# Nanobody variants against a Pseudomonadota glutaredoxin

Target glutaredoxin: MANVTIYSSDYCPFCIRAKQLLTSKSVDFNEINVDGQRERRQEMMEKSGRHTVPQIWIDELHVGGCDELFALEREQKLDALLAK

Starting nanobody (VHH): EVQLVESGGGVVQPGRSLRLSCAASGFDLDLYGMHWVRQAPGKGLEWIGNIAFTGSTYYNPSLKSLVTISRDDSTNTLYLQMNSLRAEDTAIYYCARALSLIPGRGLDEINFDSWGKGTLVTVSS

Computed backbone of the complex, before any changes:
């Protein structure tokens, strides 16, 4: 299984949806909550080039947010990336 | 190991068309965003466009009518079709694999983790 990281926030429906998909794949992802955490939010923005949550990595590959994660699933490509 | 090998460059006359190839190995090309970039003599890098993992294509607006990016997943090969070539299209052409699946719109929005060695295209009478 690949190493999956998600930057998230508590009141974020897209974050919930993304985590539900990862959980359905039996992924034990590393969650970094950015609420009230300026350093973690800055880290996310520097690594992703984006301001918004969620932001998801599979190993060194930046997937993007919820939309991109679900696009991978819809194209039947998510399992191949996770199997690494 | 990840490798990208461009081919199909050479000397062509103005007004002609040329298709470049980028053979990928060590990864499945259709799982990533793939880009074409070129560098004219004495100039900086210029982003040509990309094909997202979904198959959707995005192009530099200044080149949009002149180029087409495609891929063949069965041969793990990326293509750049260039039409109506001009002397200013003389450049080394590179393919590159994006570090992010989010489609970028230029070199300042995209980080690449793998590059080919390039193939030279010379447009000359």
């Amino acid at each position: 299984m690949a190493n999956v990281t998600i930057y998230s926030s508590d009141y974020c429906p897209f974050c919930i949806r993304a985590k539900q998909l990862l959980t359905s794949k039996s992924v034990d992802f590393n969650e970094i909550n950015v609420d009230g955490q300026r350093e973690r939010r800055q880290e996310m923005m520097e690594k992703s080039g984006r301001h918004t949550v969620p932001q998801i990595w599979i190993d060194e590959l930046h997937v993007g947010g919820c939309d991109e994660l679900f696009a991978l699933e819809r194209e039947q490509k998510l399992d191949a990336l996770l199997a690494k | 190991e990840v490798q990208l090998v461009e081919s199909g460059g050479g000397v062509v006359q103005p007004g002609r068309s040329l298709r470049l190839s980028c053979a990928a190995s060590g990864f499945d090309l259709d799982l990533y965003g793939m880009h074409w970039v070129r560098q004219a003599p004495g100039k900086g890098l210029e982003w040509i466009g990309n094909i997202a993992f979904t198959g959707s294509t995005y192009y530099n607006p200044s080149l949009k009518s002149l180029v087409t990016i495609s891929r063949d997943d069965s041969t793990n090969t990326l293509y750049l079709q260039m039409n109506s070539l001009r002397a200013e299209d003389t450049a080394i052409y590179y393919c590159a694999r994006a570090l992010s699946l989010i489609p970028g719109r230029g070199l300042d929005e995209i980080n690449f983790d793998s590059w080919g060695k390039g193939t030279l295209v010379t447009v000359s009478s």

The site centres on a strand of the target, L61 to G64. Around it lie S48, R50, E60 and a helical surface that includes E68, A71, L72, E75, K77, A80 and L81. In the starting binder, CDR3 runs along the strand while CDR1 and CDR2 reach the helices. Numbering is sequential along each chain and follows no antibody scheme.

All structures and binding outcomes here come from predicting and scoring complexes, with nothing measured. Each design is made from, and compared with, the best one so far, called the current lead.

## CDR1 and the CDR3 loop

D30S, in CDR1, comes out ahead of the starting binder in the prediction and becomes the current lead. Aspartate and serine make the same backbone hydrogen bond to target K77, so the contacts do not explain the gain.

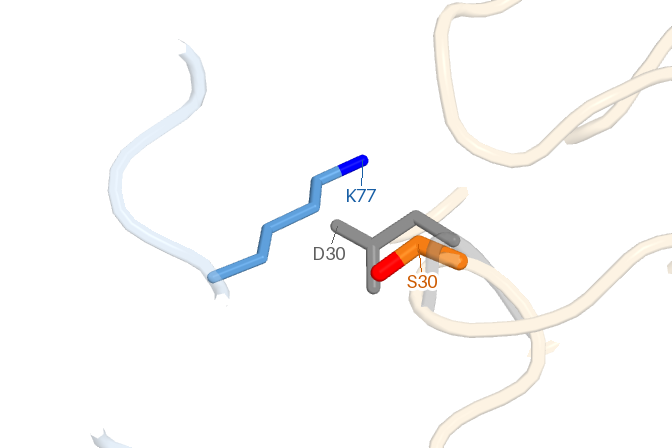
D30S beside target K77, with the old side chain in gray, the new one in orange and the target in blue. Dashes in these pictures mark polar contacts in a single prediction; some don't hold up in repeat predictions, and the text doesn't count them.

With G106N, in CDR3, computed binding goes up, and the edit is kept. Neither residue holds a contact with the target, but binder L99 now rests against target E60. Replacing a flexible glycine may help indirectly by settling the loop.

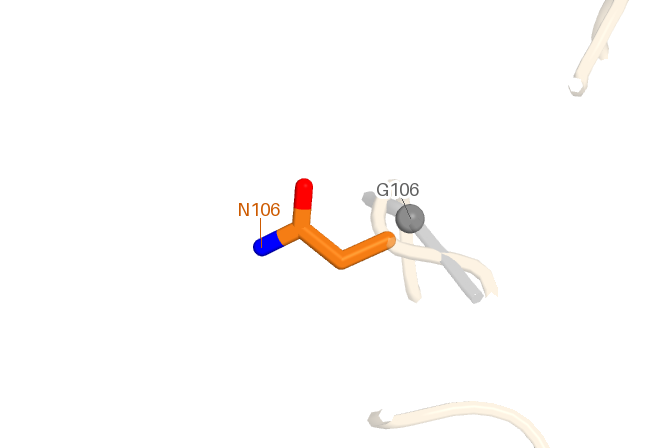
G106N, with no target residue near enough to draw.

L101V, in CDR3, is expected to hurt badly. The leucine lies against target L61, V63 and L72, and its backbone hydrogen-bonds to that of target H62. With valine, the binder cannot be placed reliably. The shorter side chain probably fails to span this hydrophobic patch between strand and helix.

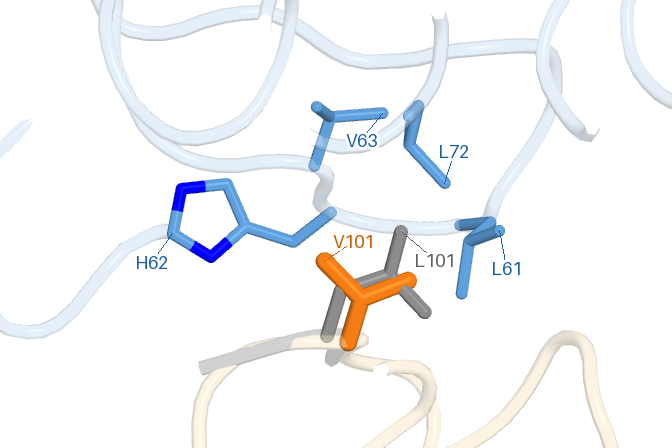
L101V among target L61, H62, V63 and L72.

Y32V, in CDR1, is inferior by the score. In the current lead the tyrosine covers target L61 and L81, whereas valine only grazes L61. The loss of the ring's broad packing surface is the likely cost.

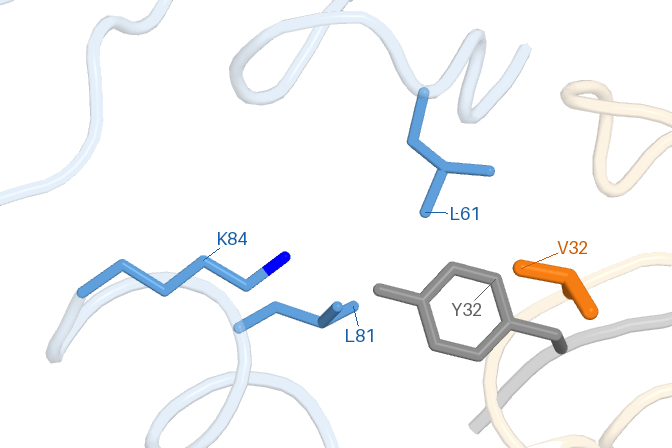
Y32V with target L61, L81 and K84.

G104R, in CDR3, is expected to help and joins the current lead. Glycine has no lasting contact, while arginine reaches the backbone of target S48 and forms a hydrogen bond. That bond appears to outweigh the drawback of bringing a positive charge near target R50.

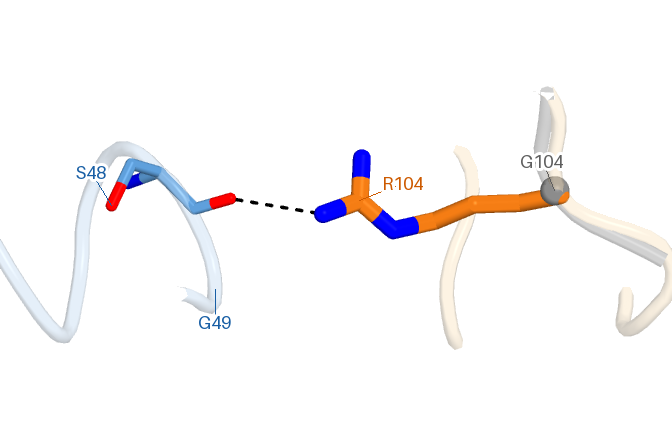
G104R beside target S48 and G49.

I102Q, in CDR3, sends computed binding sharply down. Isoleucine sits against target R50, G64 and E68, and glutamine gives up the contact with R50. Elsewhere, binder L31 parts from target A80, and binder L99 from target E60. Arginine and glutamate have hydrocarbon stems beneath their charged tips, which may be why a nonpolar side chain suits this spot.

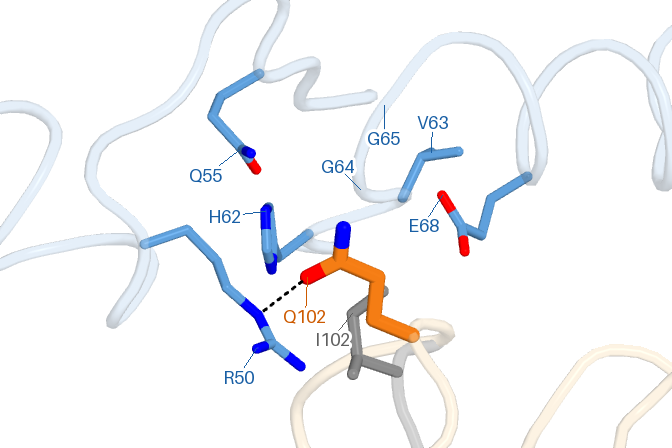
I102Q with target R50, H62, G64, E68 and their neighbours.

D108E, further along CDR3, leaves computed binding about level and is not carried forward. The edit lengthens the side chain without changing its charge, and neither version engages the target in a sustained way.

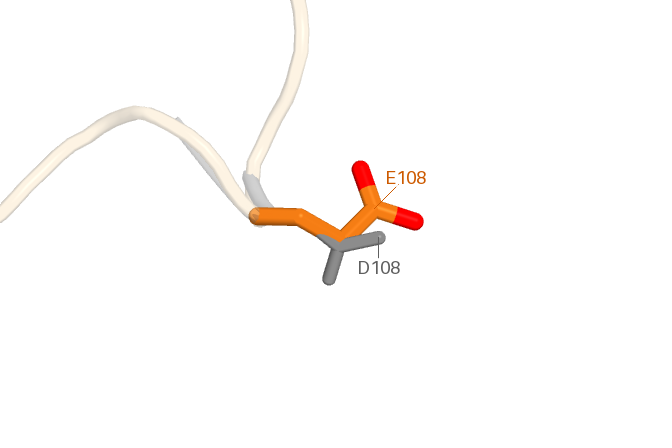
D108E, with no target residue close enough to show.

L99F, in CDR3, comes out far behind in the prediction. The backbone pairing with target H62 survives, but the side chain leaves target E60 to lie against H62. Binder S100 gains a hydrogen bond to the H62 backbone, while binder L31 loses touch with target A80. The bulkier ring may shift the way the loop sits on the strand.

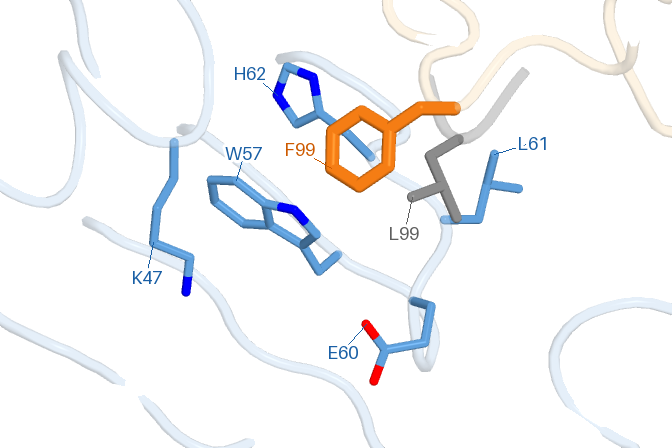
L99F near target K47, W57, E60, L61 and H62.

## CDR2 and the helical surface

F53D is far inferior by the score. Phenylalanine lies on target A71 and L72 and makes a backbone hydrogen bond to target K77, whereas the aspartate variant yields no dependable complex. The edit probably uncovers a hydrophobic patch and also sets a negative charge near target E68 and E75.

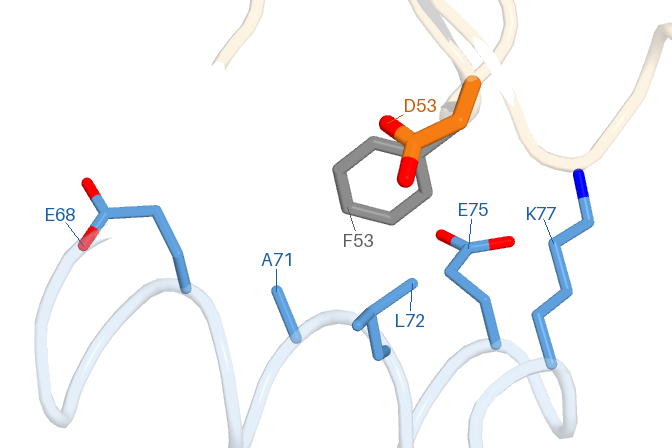
F53D laid onto the earlier design's pose, with target E68, A71, L72, E75 and K77.

With A52Q+Y58L, computed binding goes up, and both CDR2 edits enter the current lead. Neither position has a stable contact before or after, so the contacts leave the gain unexplained. Because the edits arrive together, neither can be credited alone.

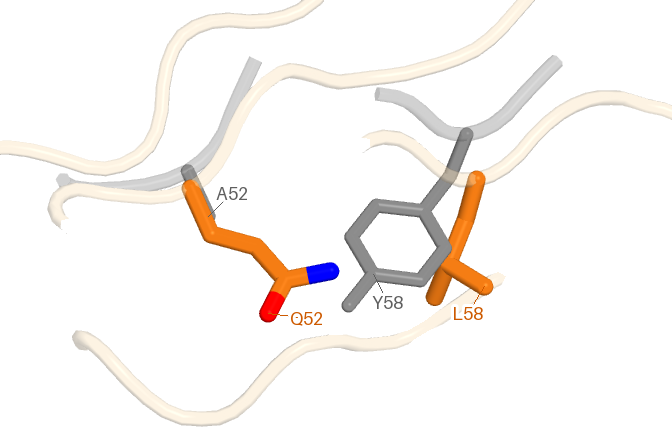
A52Q+Y58L, with no target residue within drawing range.

F53Y comes out roughly even in the prediction, and the current lead keeps phenylalanine, which by now also touches target E75. Tyrosine retains the packing against target L72 and E75 and the backbone bond to K77, though it drops A71. The shared aromatic ring seems to matter more than the added hydroxyl.

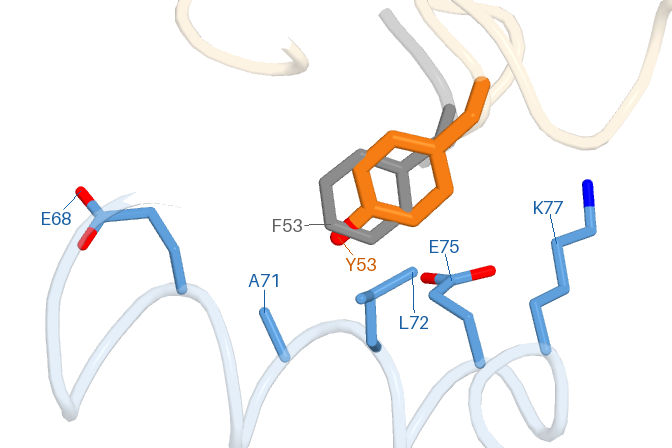
F53Y with target E68, A71, L72, E75 and K77.

## The target strand and its flanks

I102K+R104Q, both in CDR3, is expected to hurt a great deal. Lysine keeps the isoleucine's packing partners, adds target H62 and forms a salt bridge with target E68, but its charge sits close to target R50. Glutamine at 104 loses the hydrogen bond to target S48 and only brushes R50, and binder L31 comes away from target A80. Either edit could be responsible, and the new salt bridge does not rescue the pair.

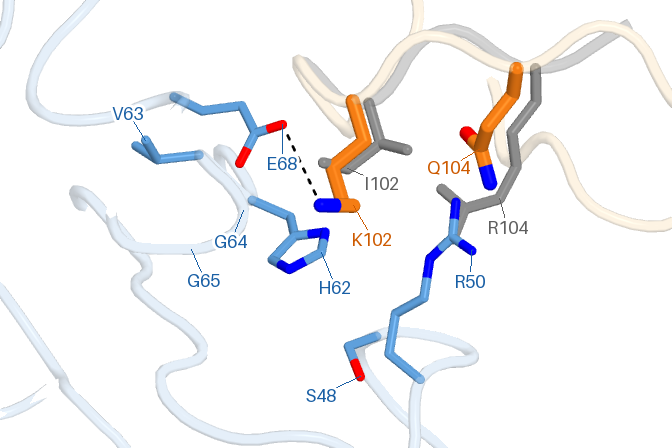
I102K+R104Q with target S48, R50, H62, G64, E68 and nearby residues.

L31R+S100Y, spanning CDR1 and CDR3, falls far behind in the prediction. In the current lead, L31 nestles against target K77, A80 and L81, while S100 touches and hydrogen-bonds to target H62. The variant has no trustworthy placement. A positive charge beside K77 and a large ring beside the strand are both plausible causes, and this design cannot separate them.

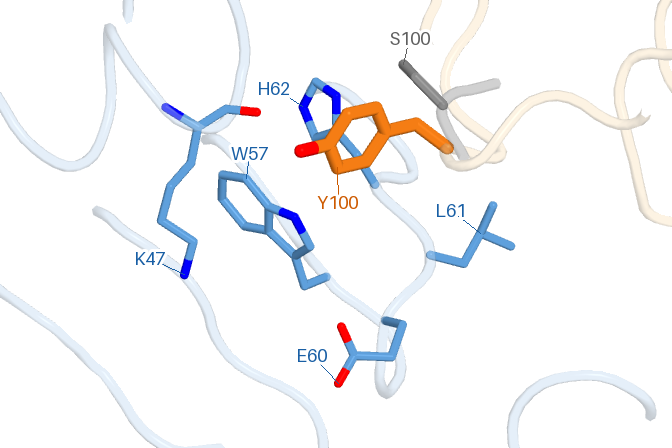
S100Y laid onto the earlier design's pose, with target K47, W57, E60, L61 and H62.

With L101W, computed binding drops steeply. The leucine's fit against target L61, V63 and L72 and its backbone pairing with H62 give way to an uncertain complex. Since the smaller valine also fares poorly, this patch seems to select for size and shape as well as hydrophobicity.

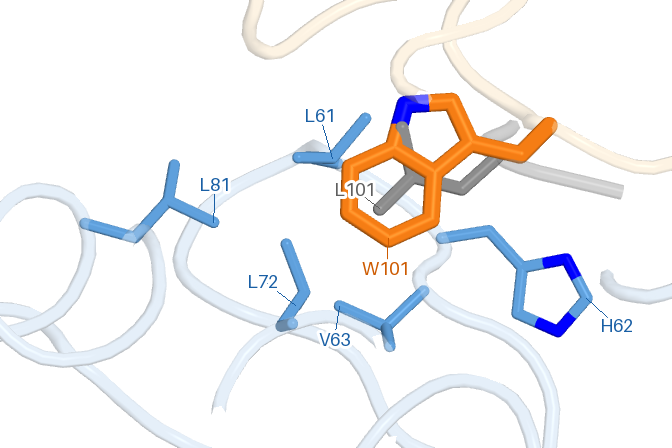
L101W among target L61, H62, V63, L72 and L81.

S100R is inferior by a wide margin in the score. Serine fits against target H62 and hydrogen-bonds to it, but with arginine no convincing arrangement emerges. There may be too little room beside the strand for a long side chain, a reading that also fits the design containing S100Y.

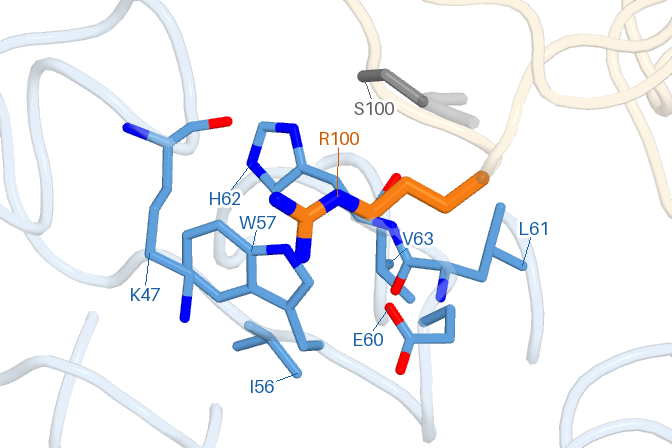
S100R laid onto the earlier design's pose, with target residues including K47, W57, E60 and H62.

## The helical patch and the strand edge

F53W, in CDR2, is expected to make little difference and is not adopted. Tryptophan covers target A71, L72 and E75 as phenylalanine does, and it leans on target K77 in place of the backbone hydrogen bond. Taken with the tyrosine and aspartate variants, this suggests a surface that favors an aromatic ring but tolerates different sizes.

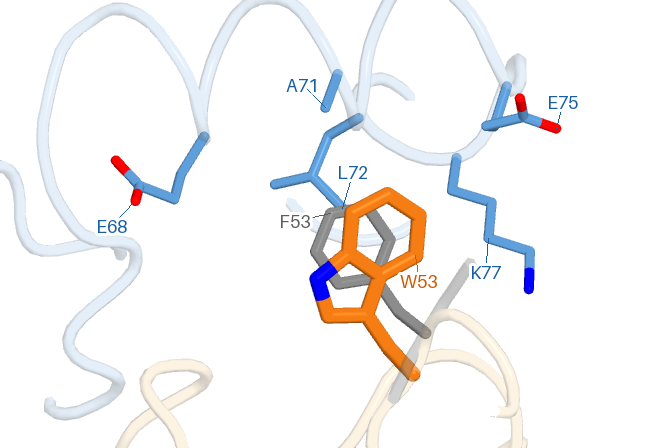
F53W with target E68, A71, L72, E75 and K77.

L99F, now made on the current lead carrying A52Q+Y58L, again takes computed binding far down. The side chain trades target E60 for H62 while the backbone pairing holds. Binder S100 gains a hydrogen bond to the H62 backbone, and binder I102 also comes to touch H62. These additions apparently do not make up for the leucine's fit.

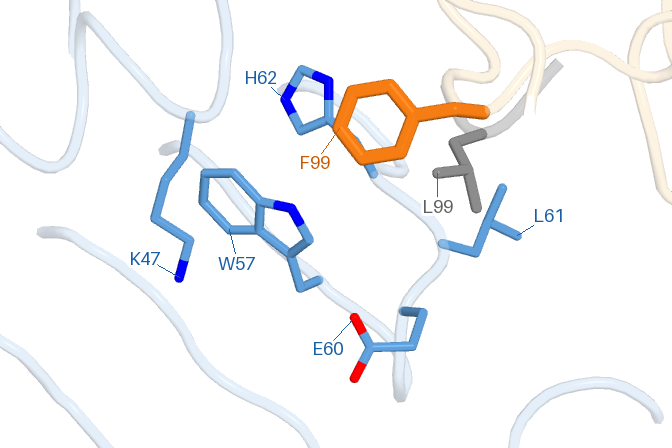
L99F in the A52Q+Y58L background, near target K47, W57, E60, L61 and H62.

## The whole interface

The best design of the series carries D30S+A52Q+Y58L+G104R+G106N. It comes out far ahead of the starting binder in the prediction, and its interface is modelled with confidence.

Final nanobody: EVQLVESGGGVVQPGRSLRLSCAASGFDLSLYGMHWVRQAPGKGLEWIGNIQFTGSTLYNPSLKSLVTISRDDSTNTLYLQMNSLRAEDTAIYYCARALSLIPRRNLDEINFDSWGKGTLVTVSS

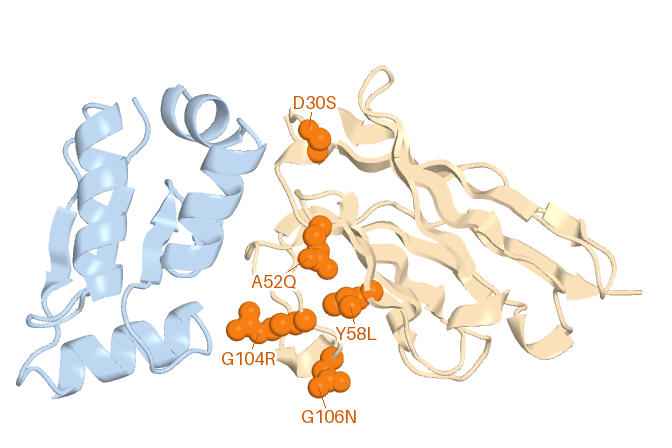
The final complex, with the target in pale blue, the binder in pale orange and the side chains that differ from the start as orange spheres.

The predictions favor a binder whose CDR3 residues 99 to 102 lie along the target strand and pair with the backbone of H62. The preferred side chains are leucine at 99 against target E60, a small hydrogen-bonding serine at 100, leucine at 101 on target L61, V63 and L72, and a nonpolar isoleucine at 102 between target R50 and E68.

Around that core, they favor an aromatic ring at binder position 53 over target L72, tyrosine over valine at 32, and an arginine at 104 that reaches target S48. Binder L31 covers target K77, A80 and L81, although its contribution is never tested alone. Serine at 30, asparagine at 106 and the Q52 and L58 pair are also expected to help the binder, without adding direct contacts of their own.

The edits to avoid, by these predictions, are a bulky residue at binder position 99 or 100, a smaller or larger one at 101, a polar one at 102 and an acidic one at 53. Along the strand, an extra hydrogen bond or salt bridge appears to be a poor trade for a side chain that fits.